# Fitting a nanobody to an acidic strand of Immunity protein 70

A tyrosine flanked by two aspartates marked this site on Immunity protein 70 from Lachnospiraceae. It sat on a strand, with more acidic residues nearby and a neighboring loop that offered aromatic and aliphatic side chains.

Target sequence, possibly one domain of the protein: MELYLAKTLDGMKKYGPIYDLSMEPAERVESYQFGFEENEWLLDNVIDGINAECDTLLDDGDYDFISADKCKALKDYLKKMDKSMIPSEYHEVIQKLIEFSDKAIEYGTGMAIDL

Starting nanobody: QVQLQESGGGLVQAGGSLRLSCAASGGLSSFKAMAWFRQAPGKAREFAAGISGRGGYTDYEDSVKGRFTISRDNAKNTMYLQMNSLKPEDTAVYYCAASELGFRSAMRYQEGYDYWGKGTQVTVSS

A model of the two together, with the target as the first chain:
Amino acid sequence: MELYLAKTLDGMKKYGPIYDLSMEPAERVESYQFGFEENEWLLDNVIDGINAECDTLLDDGDYDFISADKCKALKDYLKKMDKSMIPSEYHEVIQKLIEFSDKAIEYGTGMAIDL
Amino acid sequence: QVQLQESGGGLVQAGGSLRLSCAASGGLSSFKAMAWFRQAPGKAREFAAGISGRGGYTDYEDSVKGRFTISRDNAKNTMYLQMNSLKPEDTAVYYCAASELGFRSAMRYQEGYDYWGKGTQVTVSS
């Protein structure tokens, strides 16, 4: 399971609403790998909110892309979460989601979530 | 190199049924999304049915909904399209397609599929 951040979208094919970032080299795409327990926690607690805010269709085993213009809504959603209600083992994946949303806005690109 | 192979096409009378199969030479385990597209004479290739993700989420083009059923059998490395109540307008070449990405938002877009069969002809006579 991974998060992807596009440093550029130049030369990438668009498949309807998505770009496939999963096969790109590190100079074009930054990635963050997370485990099964983080994946299950995200599915139970976060993914429905992301789908609502970003117009994505993520569920177990799904990949979707979040364009830079949706990353502001993503960041706002994640920052509204009460940090005291997030178990400490999931703080890193939430911090990475926020970090990638900020960088996607800065780059004018986007990010992807592969569950 | 993975190759997809369709079978089960042919000539059938209107109101009849066919079951299409799609087998992969390397198996289906790496494919998270699979679909059937069809191309009628003189028309663009269009989405017919798709299946994606761990839960087997399915989607259908409106004109086949309720008549066609997509399924996959990972133990047999085969995807199926059960086509019931066939109509002359279902006449087309049917292609199986697959992706290593599991997507719902891109399921209907042929550009999302990197693996394609050569197609099988379905002809529905009136």

All structures and binding effects here were predicted by computation, and none was measured experimentally. Numbering is sequential along each chain and follows no antibody scheme.

Initially, the binder's CDR3 met that tyrosine, target Tyr63, through a backbone hydrogen bond, while CDR2 reached target Asp60. Each round was compared with the parent, the best design up to that point.

## The acidic strand and its neighboring loop

Round 1 combined p.Arg54Glu in CDR2 with p.Gly102Asp and p.Phe103His in CDR3, and predicted binding was reduced. Binder position 54 lost its salt bridge to target Asp60, and the new Asp102 lay close to target Asp62. Charge repulsion plausibly outweighed the histidine's added packing against target Asp20 and Tyr63.

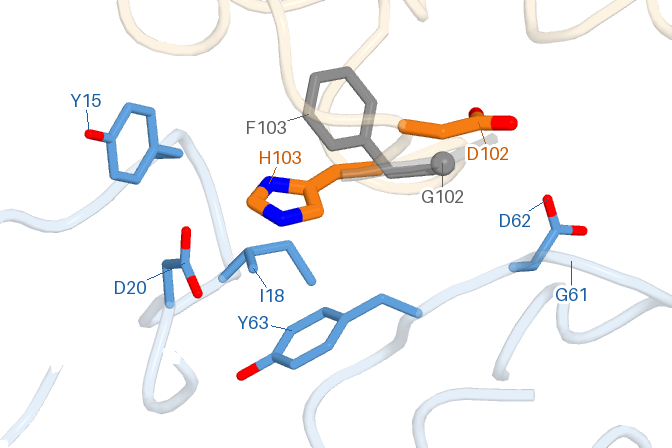
Mutations p.Phe103His and p.Gly102Asp near target Ile18, Asp62 and Tyr63, with old side chains gray, new ones orange and target residues blue. In every panel, a dashed line is a polar contact in that particular model; the description keeps to bonds found in a majority of the models.

In round 2, p.Arg54Lys, p.Gly102Ser and p.Glu111Asp improved predicted binding, and the variant became the parent. The lysine preserved the salt bridge to target Asp60. The serine kept the backbone bond to target Tyr63 and added a hydrogen bond to Asp62, a natural partner for a hydroxyl. Binder residue 111 traded packing against target Tyr15 for a backbone hydrogen bond to Lys13. No single mutation could be credited.

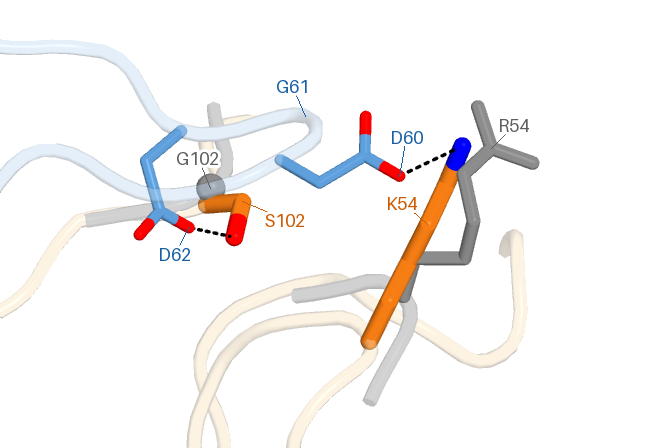
Mutations p.Gly102Ser and p.Arg54Lys beside target Asp60, Gly61 and Asp62.

Round 3 introduced p.Leu101Arg, p.Phe103Leu and p.Gln110Glu into CDR3 and was predicted to destabilize the complex greatly. Binder residue 101 left target Asp20 and Tyr63 for Tyr15, which the new leucine only grazed. Binder Ser102 lost its backbone bond to the strand, while position 110 made no lasting contact before or after.

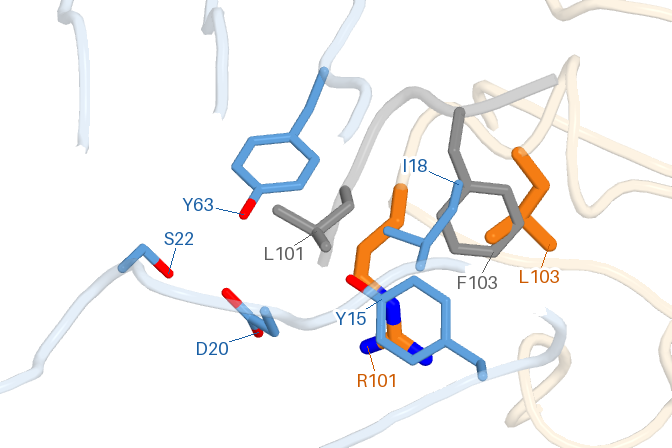
Mutations p.Leu101Arg and p.Phe103Leu among target Tyr15, Ile18, Asp20 and Tyr63.

Round 4 tested p.Phe103Leu alone, and predicted binding fell sharply. Phenylalanine had spanned target Tyr15 and Ile18, whereas leucine reached only Tyr15. The backbone bond to target Tyr63 disappeared again, suggesting that the ring helped position CDR3 in this parent.

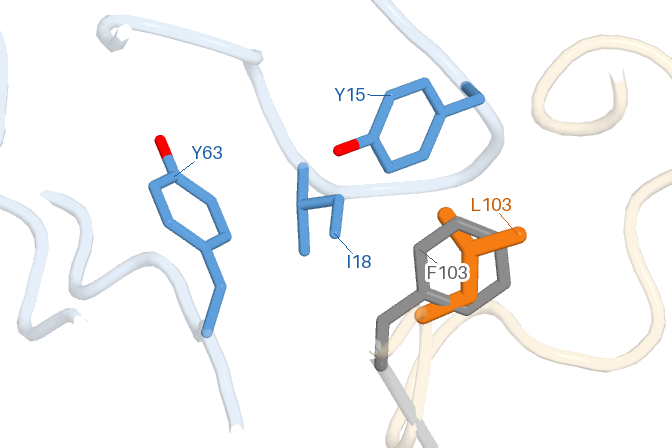
Mutation p.Phe103Leu with target Tyr15, Ile18 and Tyr63.

The CDR2 pair of round 5, p.Gly53Ala and p.Lys54Ile, greatly reduced predicted binding. Isoleucine still lay against target Asp60 but could not form a salt bridge, and alanine lost glycine's faint contact with target Asp62. Either the missing charge or a less flexible loop could have been responsible.

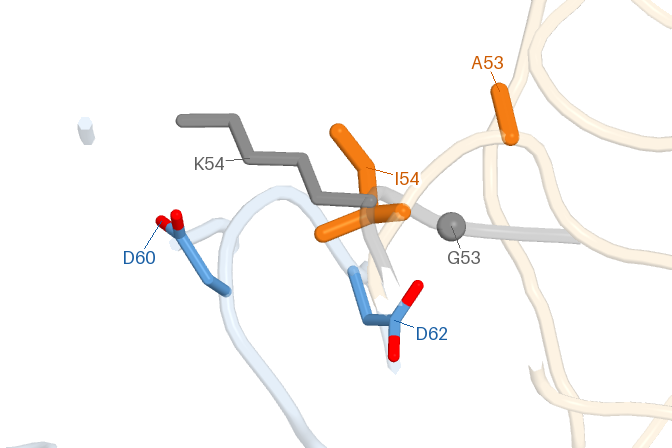
Mutations p.Lys54Ile and p.Gly53Ala near target Asp60 and Asp62.

## The middle and base of CDR3

In round 6, p.Ser105Leu was predicted to destabilize the complex severely. The serine had hydrogen-bonded to target Asp64, which a leucine side chain cannot do. The variant could not be placed reliably on the target, so a need for polarity here remained an inference.

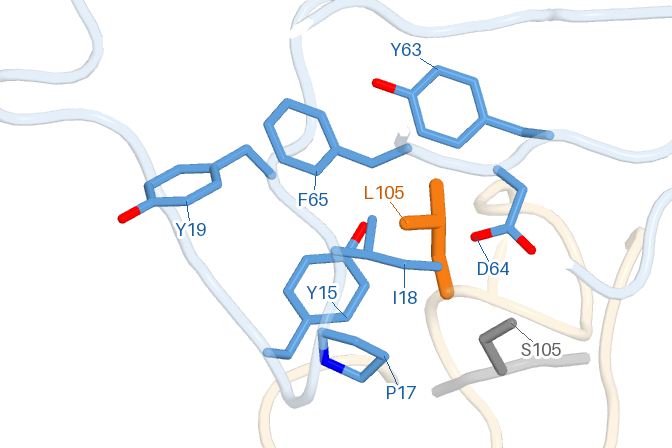
Mutation p.Ser105Leu, overlaid on the parent's pose, near target Ile18, Asp64 and Phe65.

Round 7 made p.Arg104Tyr, and predicted binding was much reduced. Tyrosine rested against target Leu57 and Asp62 without arginine's salt bridges to Asp59 and Asp62. The binder also lost its salt bridge to target Asp60 and its backbone bond to Tyr63, as though the rigid ring had disturbed the wider fit.

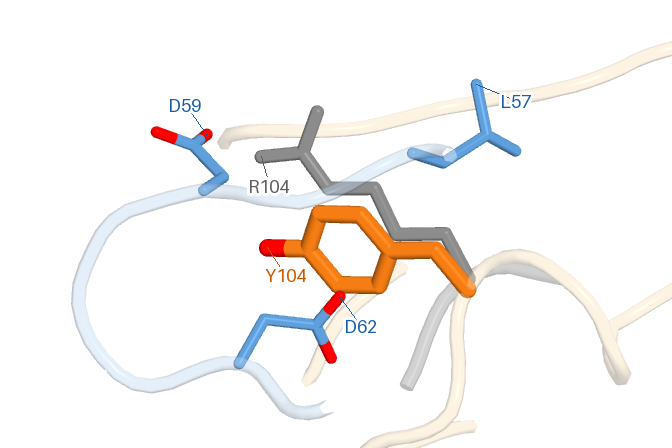
Mutation p.Arg104Tyr beside target Leu57, Asp59 and Asp62.

With p.Gly112Lys and p.Asp114Asn in round 8, predicted binding dropped steeply. In the parent, the glycine had brushed target Tyr15 and the aspartate had formed a salt bridge with target Lys13. A more positive surface may have suited that lysine poorly, but the variant's pose was too uncertain to tell.

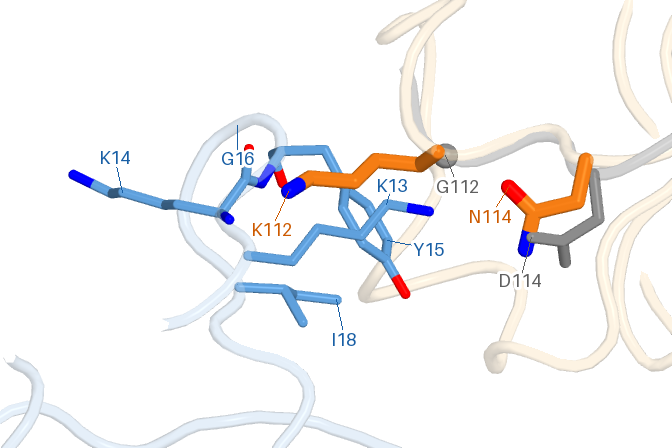
Mutations p.Gly112Lys and p.Asp114Asn, overlaid on the parent's pose, near target Lys13 and Tyr15.

Round 9, p.Arg104Ile, left predicted binding essentially unchanged, and the parent was retained. Like tyrosine, isoleucine contacted target Leu57 and Asp62 and gave up both salt bridges. Lost charge alone therefore seemed insufficient to explain round 7, and side-chain shape probably mattered too.

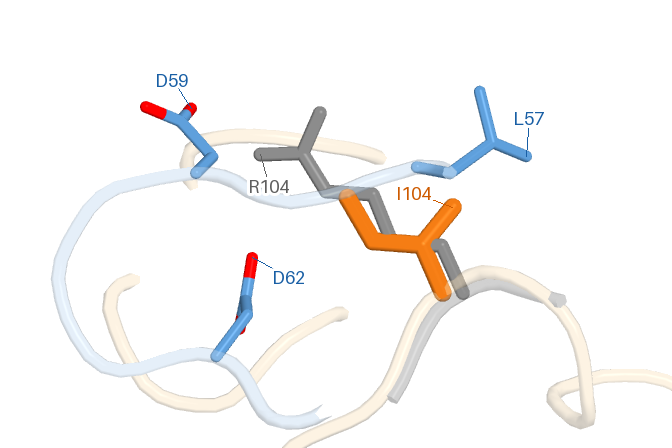
Mutation p.Arg104Ile with target Leu57, Asp59 and Asp62.

In round 10, p.Ser99Asn was predicted to stabilize the complex and was carried forward. At the start of CDR3, serine had made no persistent target contact, and asparagine only skimmed target Tyr15. Elsewhere, binder Lys54 gained a backbone bond to target Asp60, binder Ser102 and Phe103 gained packing, and binder Arg104 let go of target Asp59. The benefit may have come indirectly, through loop positioning.

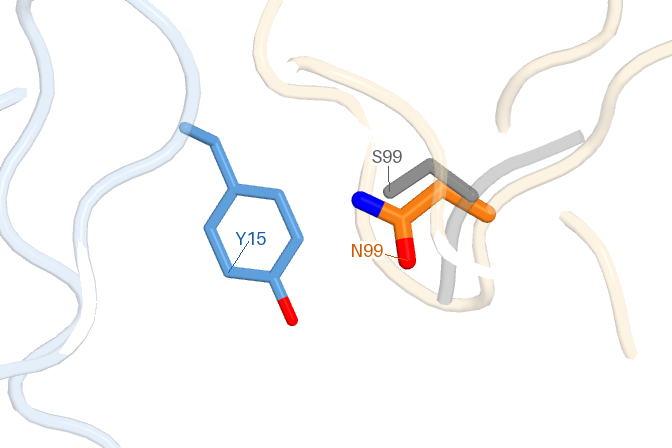
Mutation p.Ser99Asn near target Tyr15.

Round 11 paired p.Phe103Leu with p.Ser105Arg; predicted binding improved, and both entered the parent. Where serine had touched target Ile18 and hydrogen-bonded to Asp64, arginine formed a salt bridge with Asp64, bonded to the Phe65 backbone and lay against Ile18 and Leu57. Its long stem and charged tip appeared to suit this mixed surface.

The leucine kept phenylalanine's contacts with target Tyr15, Ile18 and Tyr63, losing Asp20. A mutation costly in round 4 was thus accommodated in a new setting, although the arginine's own contribution was never isolated.

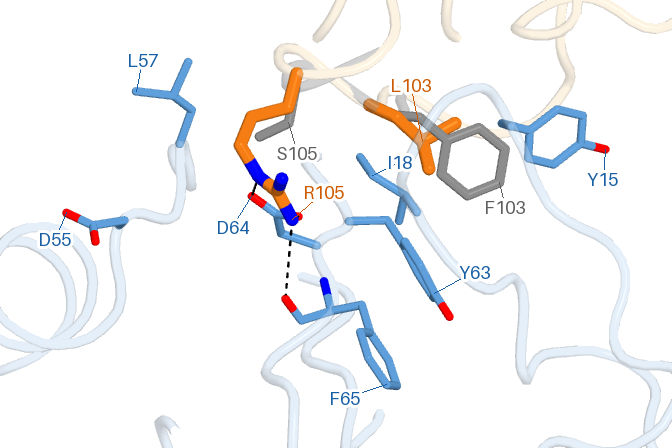
Mutations p.Ser105Arg and p.Phe103Leu among target Ile18, Leu57, Tyr63, Asp64 and Phe65.

## The two tyrosines and their surroundings

Round 12 brought p.Leu101Ile and p.Leu103Gly, which strongly reduced predicted binding. Both leucines had covered target Tyr15 and Tyr63. Isoleucine contacted target Asp20 instead, and glycine scarcely reached the strand. Binder Ser102 also lost its hydrogen bond to target Asp62. Stripping nonpolar cover from the tyrosines was a likely cause.

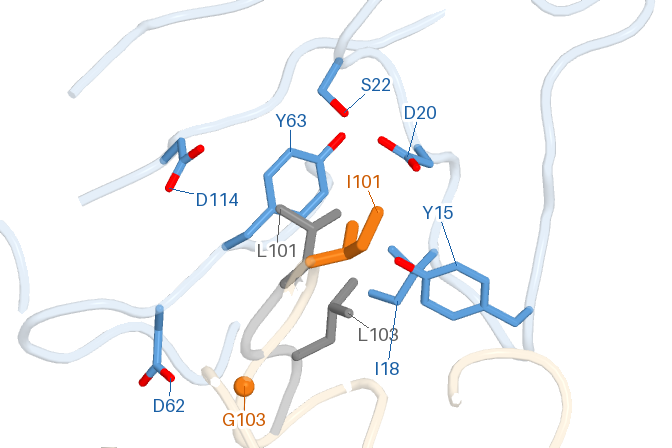
Mutations p.Leu101Ile and p.Leu103Gly near target Tyr15, Ile18, Asp20 and Tyr63.

After p.Asp111Val in round 13, predicted binding was about the same, so the aspartate stayed. Valine replaced a hydrogen bond to the target's Gly16 backbone with packing against Tyr15. Salt bridges to target Asp59 and Asp60 also lapsed, suggesting that neither was indispensable.

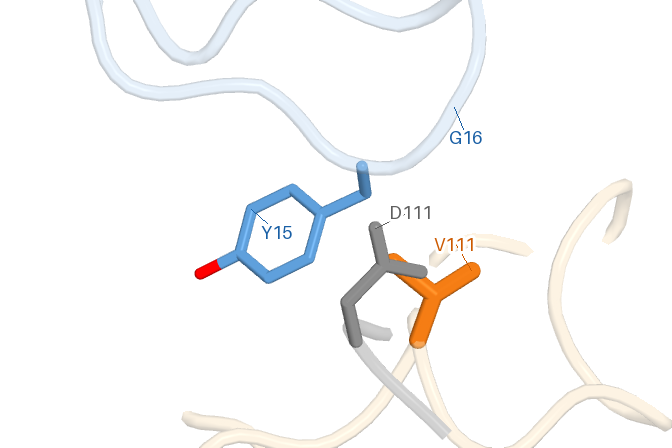
Mutation p.Asp111Val beside target Tyr15 and Gly16.

Round 14, p.Arg104Leu, was predicted to destabilize the complex. Leucine retained packing with target Leu57 and Asp62 but lost the salt bridges to Asp59 and Asp62. Isoleucine had made the same contacts without penalty in an earlier parent, so contacts alone did not explain the difference.

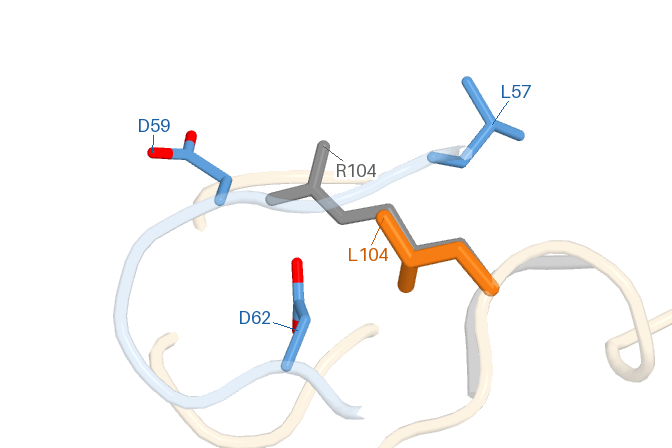
Mutation p.Arg104Leu near target Leu57, Asp59 and Asp62.

Round 15 combined p.Leu101Phe, p.Leu103Ser and p.Ala106Met, with a large reduction in predicted binding. Phenylalanine spread across target Tyr15, Ile18, Asp20 and Tyr63, and methionine touched Tyr15 as alanine had. Serine kept target Ile18 and bonded to the Tyr63 backbone, but packed against neither tyrosine. Binder Ser102 lost its bond to target Asp62, and Lys32 in CDR1 lost a salt bridge to the target's Asp114. Broader contact at position 101 evidently did not compensate.

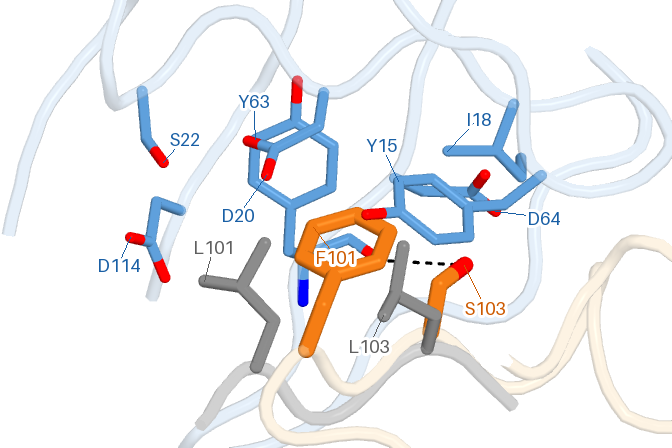
Mutations p.Leu101Phe and p.Leu103Ser among target Tyr15, Ile18, Asp20 and Tyr63.

In round 16, p.Ser102Thr sharply reduced predicted binding. Threonine kept the backbone bond to target Tyr63 but pressed against Asp62 without hydrogen-bonding to it. Its extra methyl group may have misdirected the hydroxyl and shifted the binder, whose Lys32 and Leu101 also lost contacts.

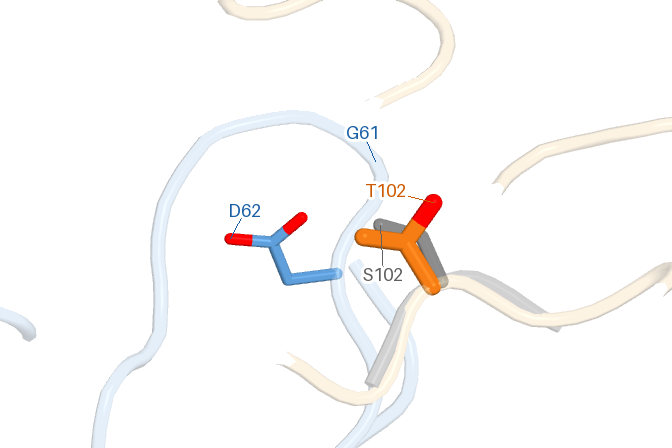
Mutation p.Ser102Thr beside target Gly61 and Asp62.

Round 17 made p.Leu101Val, and predicted binding was reduced. Leucine had bridged target Tyr15 and Tyr63, while valine kept only Tyr63, probably because it was too short to reach both.

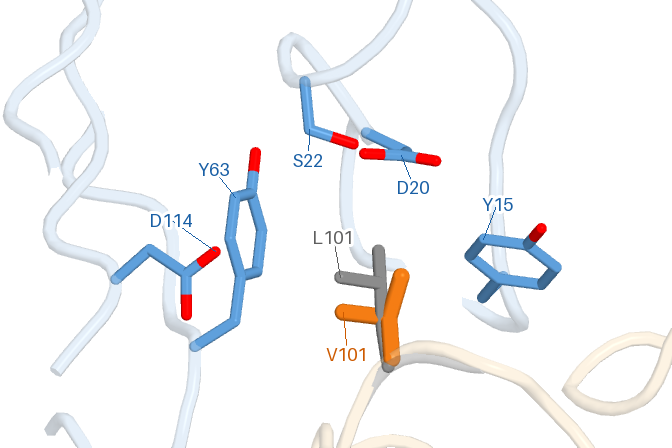
Mutation p.Leu101Val with target Tyr15, Asp20 and Tyr63.

## The whole interface

The best design was the parent from round 11, carrying p.Arg54Lys, p.Ser99Asn, p.Gly102Ser, p.Phe103Leu, p.Ser105Arg and p.Glu111Asp. Its predicted binding was greatly improved over the start, and its interface was modelled with confidence.

Final nanobody: QVQLQESGGGLVQAGGSLRLSCAASGGLSSFKAMAWFRQAPGKAREFAAGISGKGGYTDYEDSVKGRFTISRDNAKNTMYLQMNSLKPEDTAVYYCAANELSLRRAMRYQDGYDYWGKGTQVTVSS

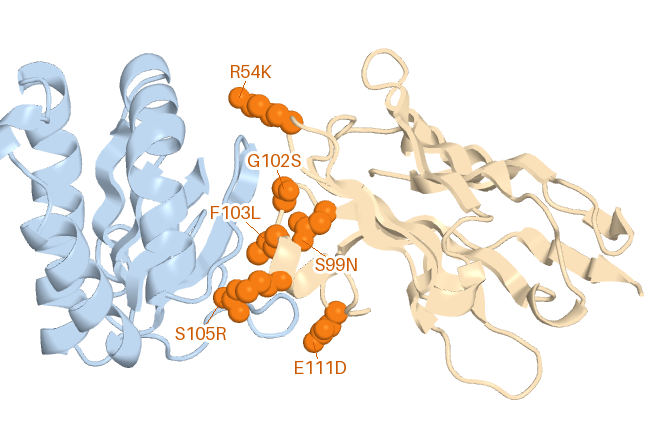
The final complex, with the target pale blue, the binder pale orange and side chains that differ from the start as orange spheres.

The predictions favored a CDR3 that paired with the target's Tyr63 backbone and complemented the acids on either side: a small serine at binder position 102 for target Asp62, and arginine at 105 for target Asp64. They also favored nonpolar side chains at 101 and 103 long enough to span target Tyr15 and Tyr63, although leucine at 103 succeeded only alongside binder Asn99 and Arg105. Lysine at 54 and arginine at 104 matched the acidic surface, with isoleucine tolerated at 104 in an earlier parent. Position 111 accepted aspartate or valine.

The models disfavored variants with acids at binder positions 54 and 102, threonine at 102, glycine or serine at 103, tyrosine or leucine at 104, leucine at 105, or a more positive surface near target Lys13. Several of these appeared only in combinations, so their individual costs remained uncertain.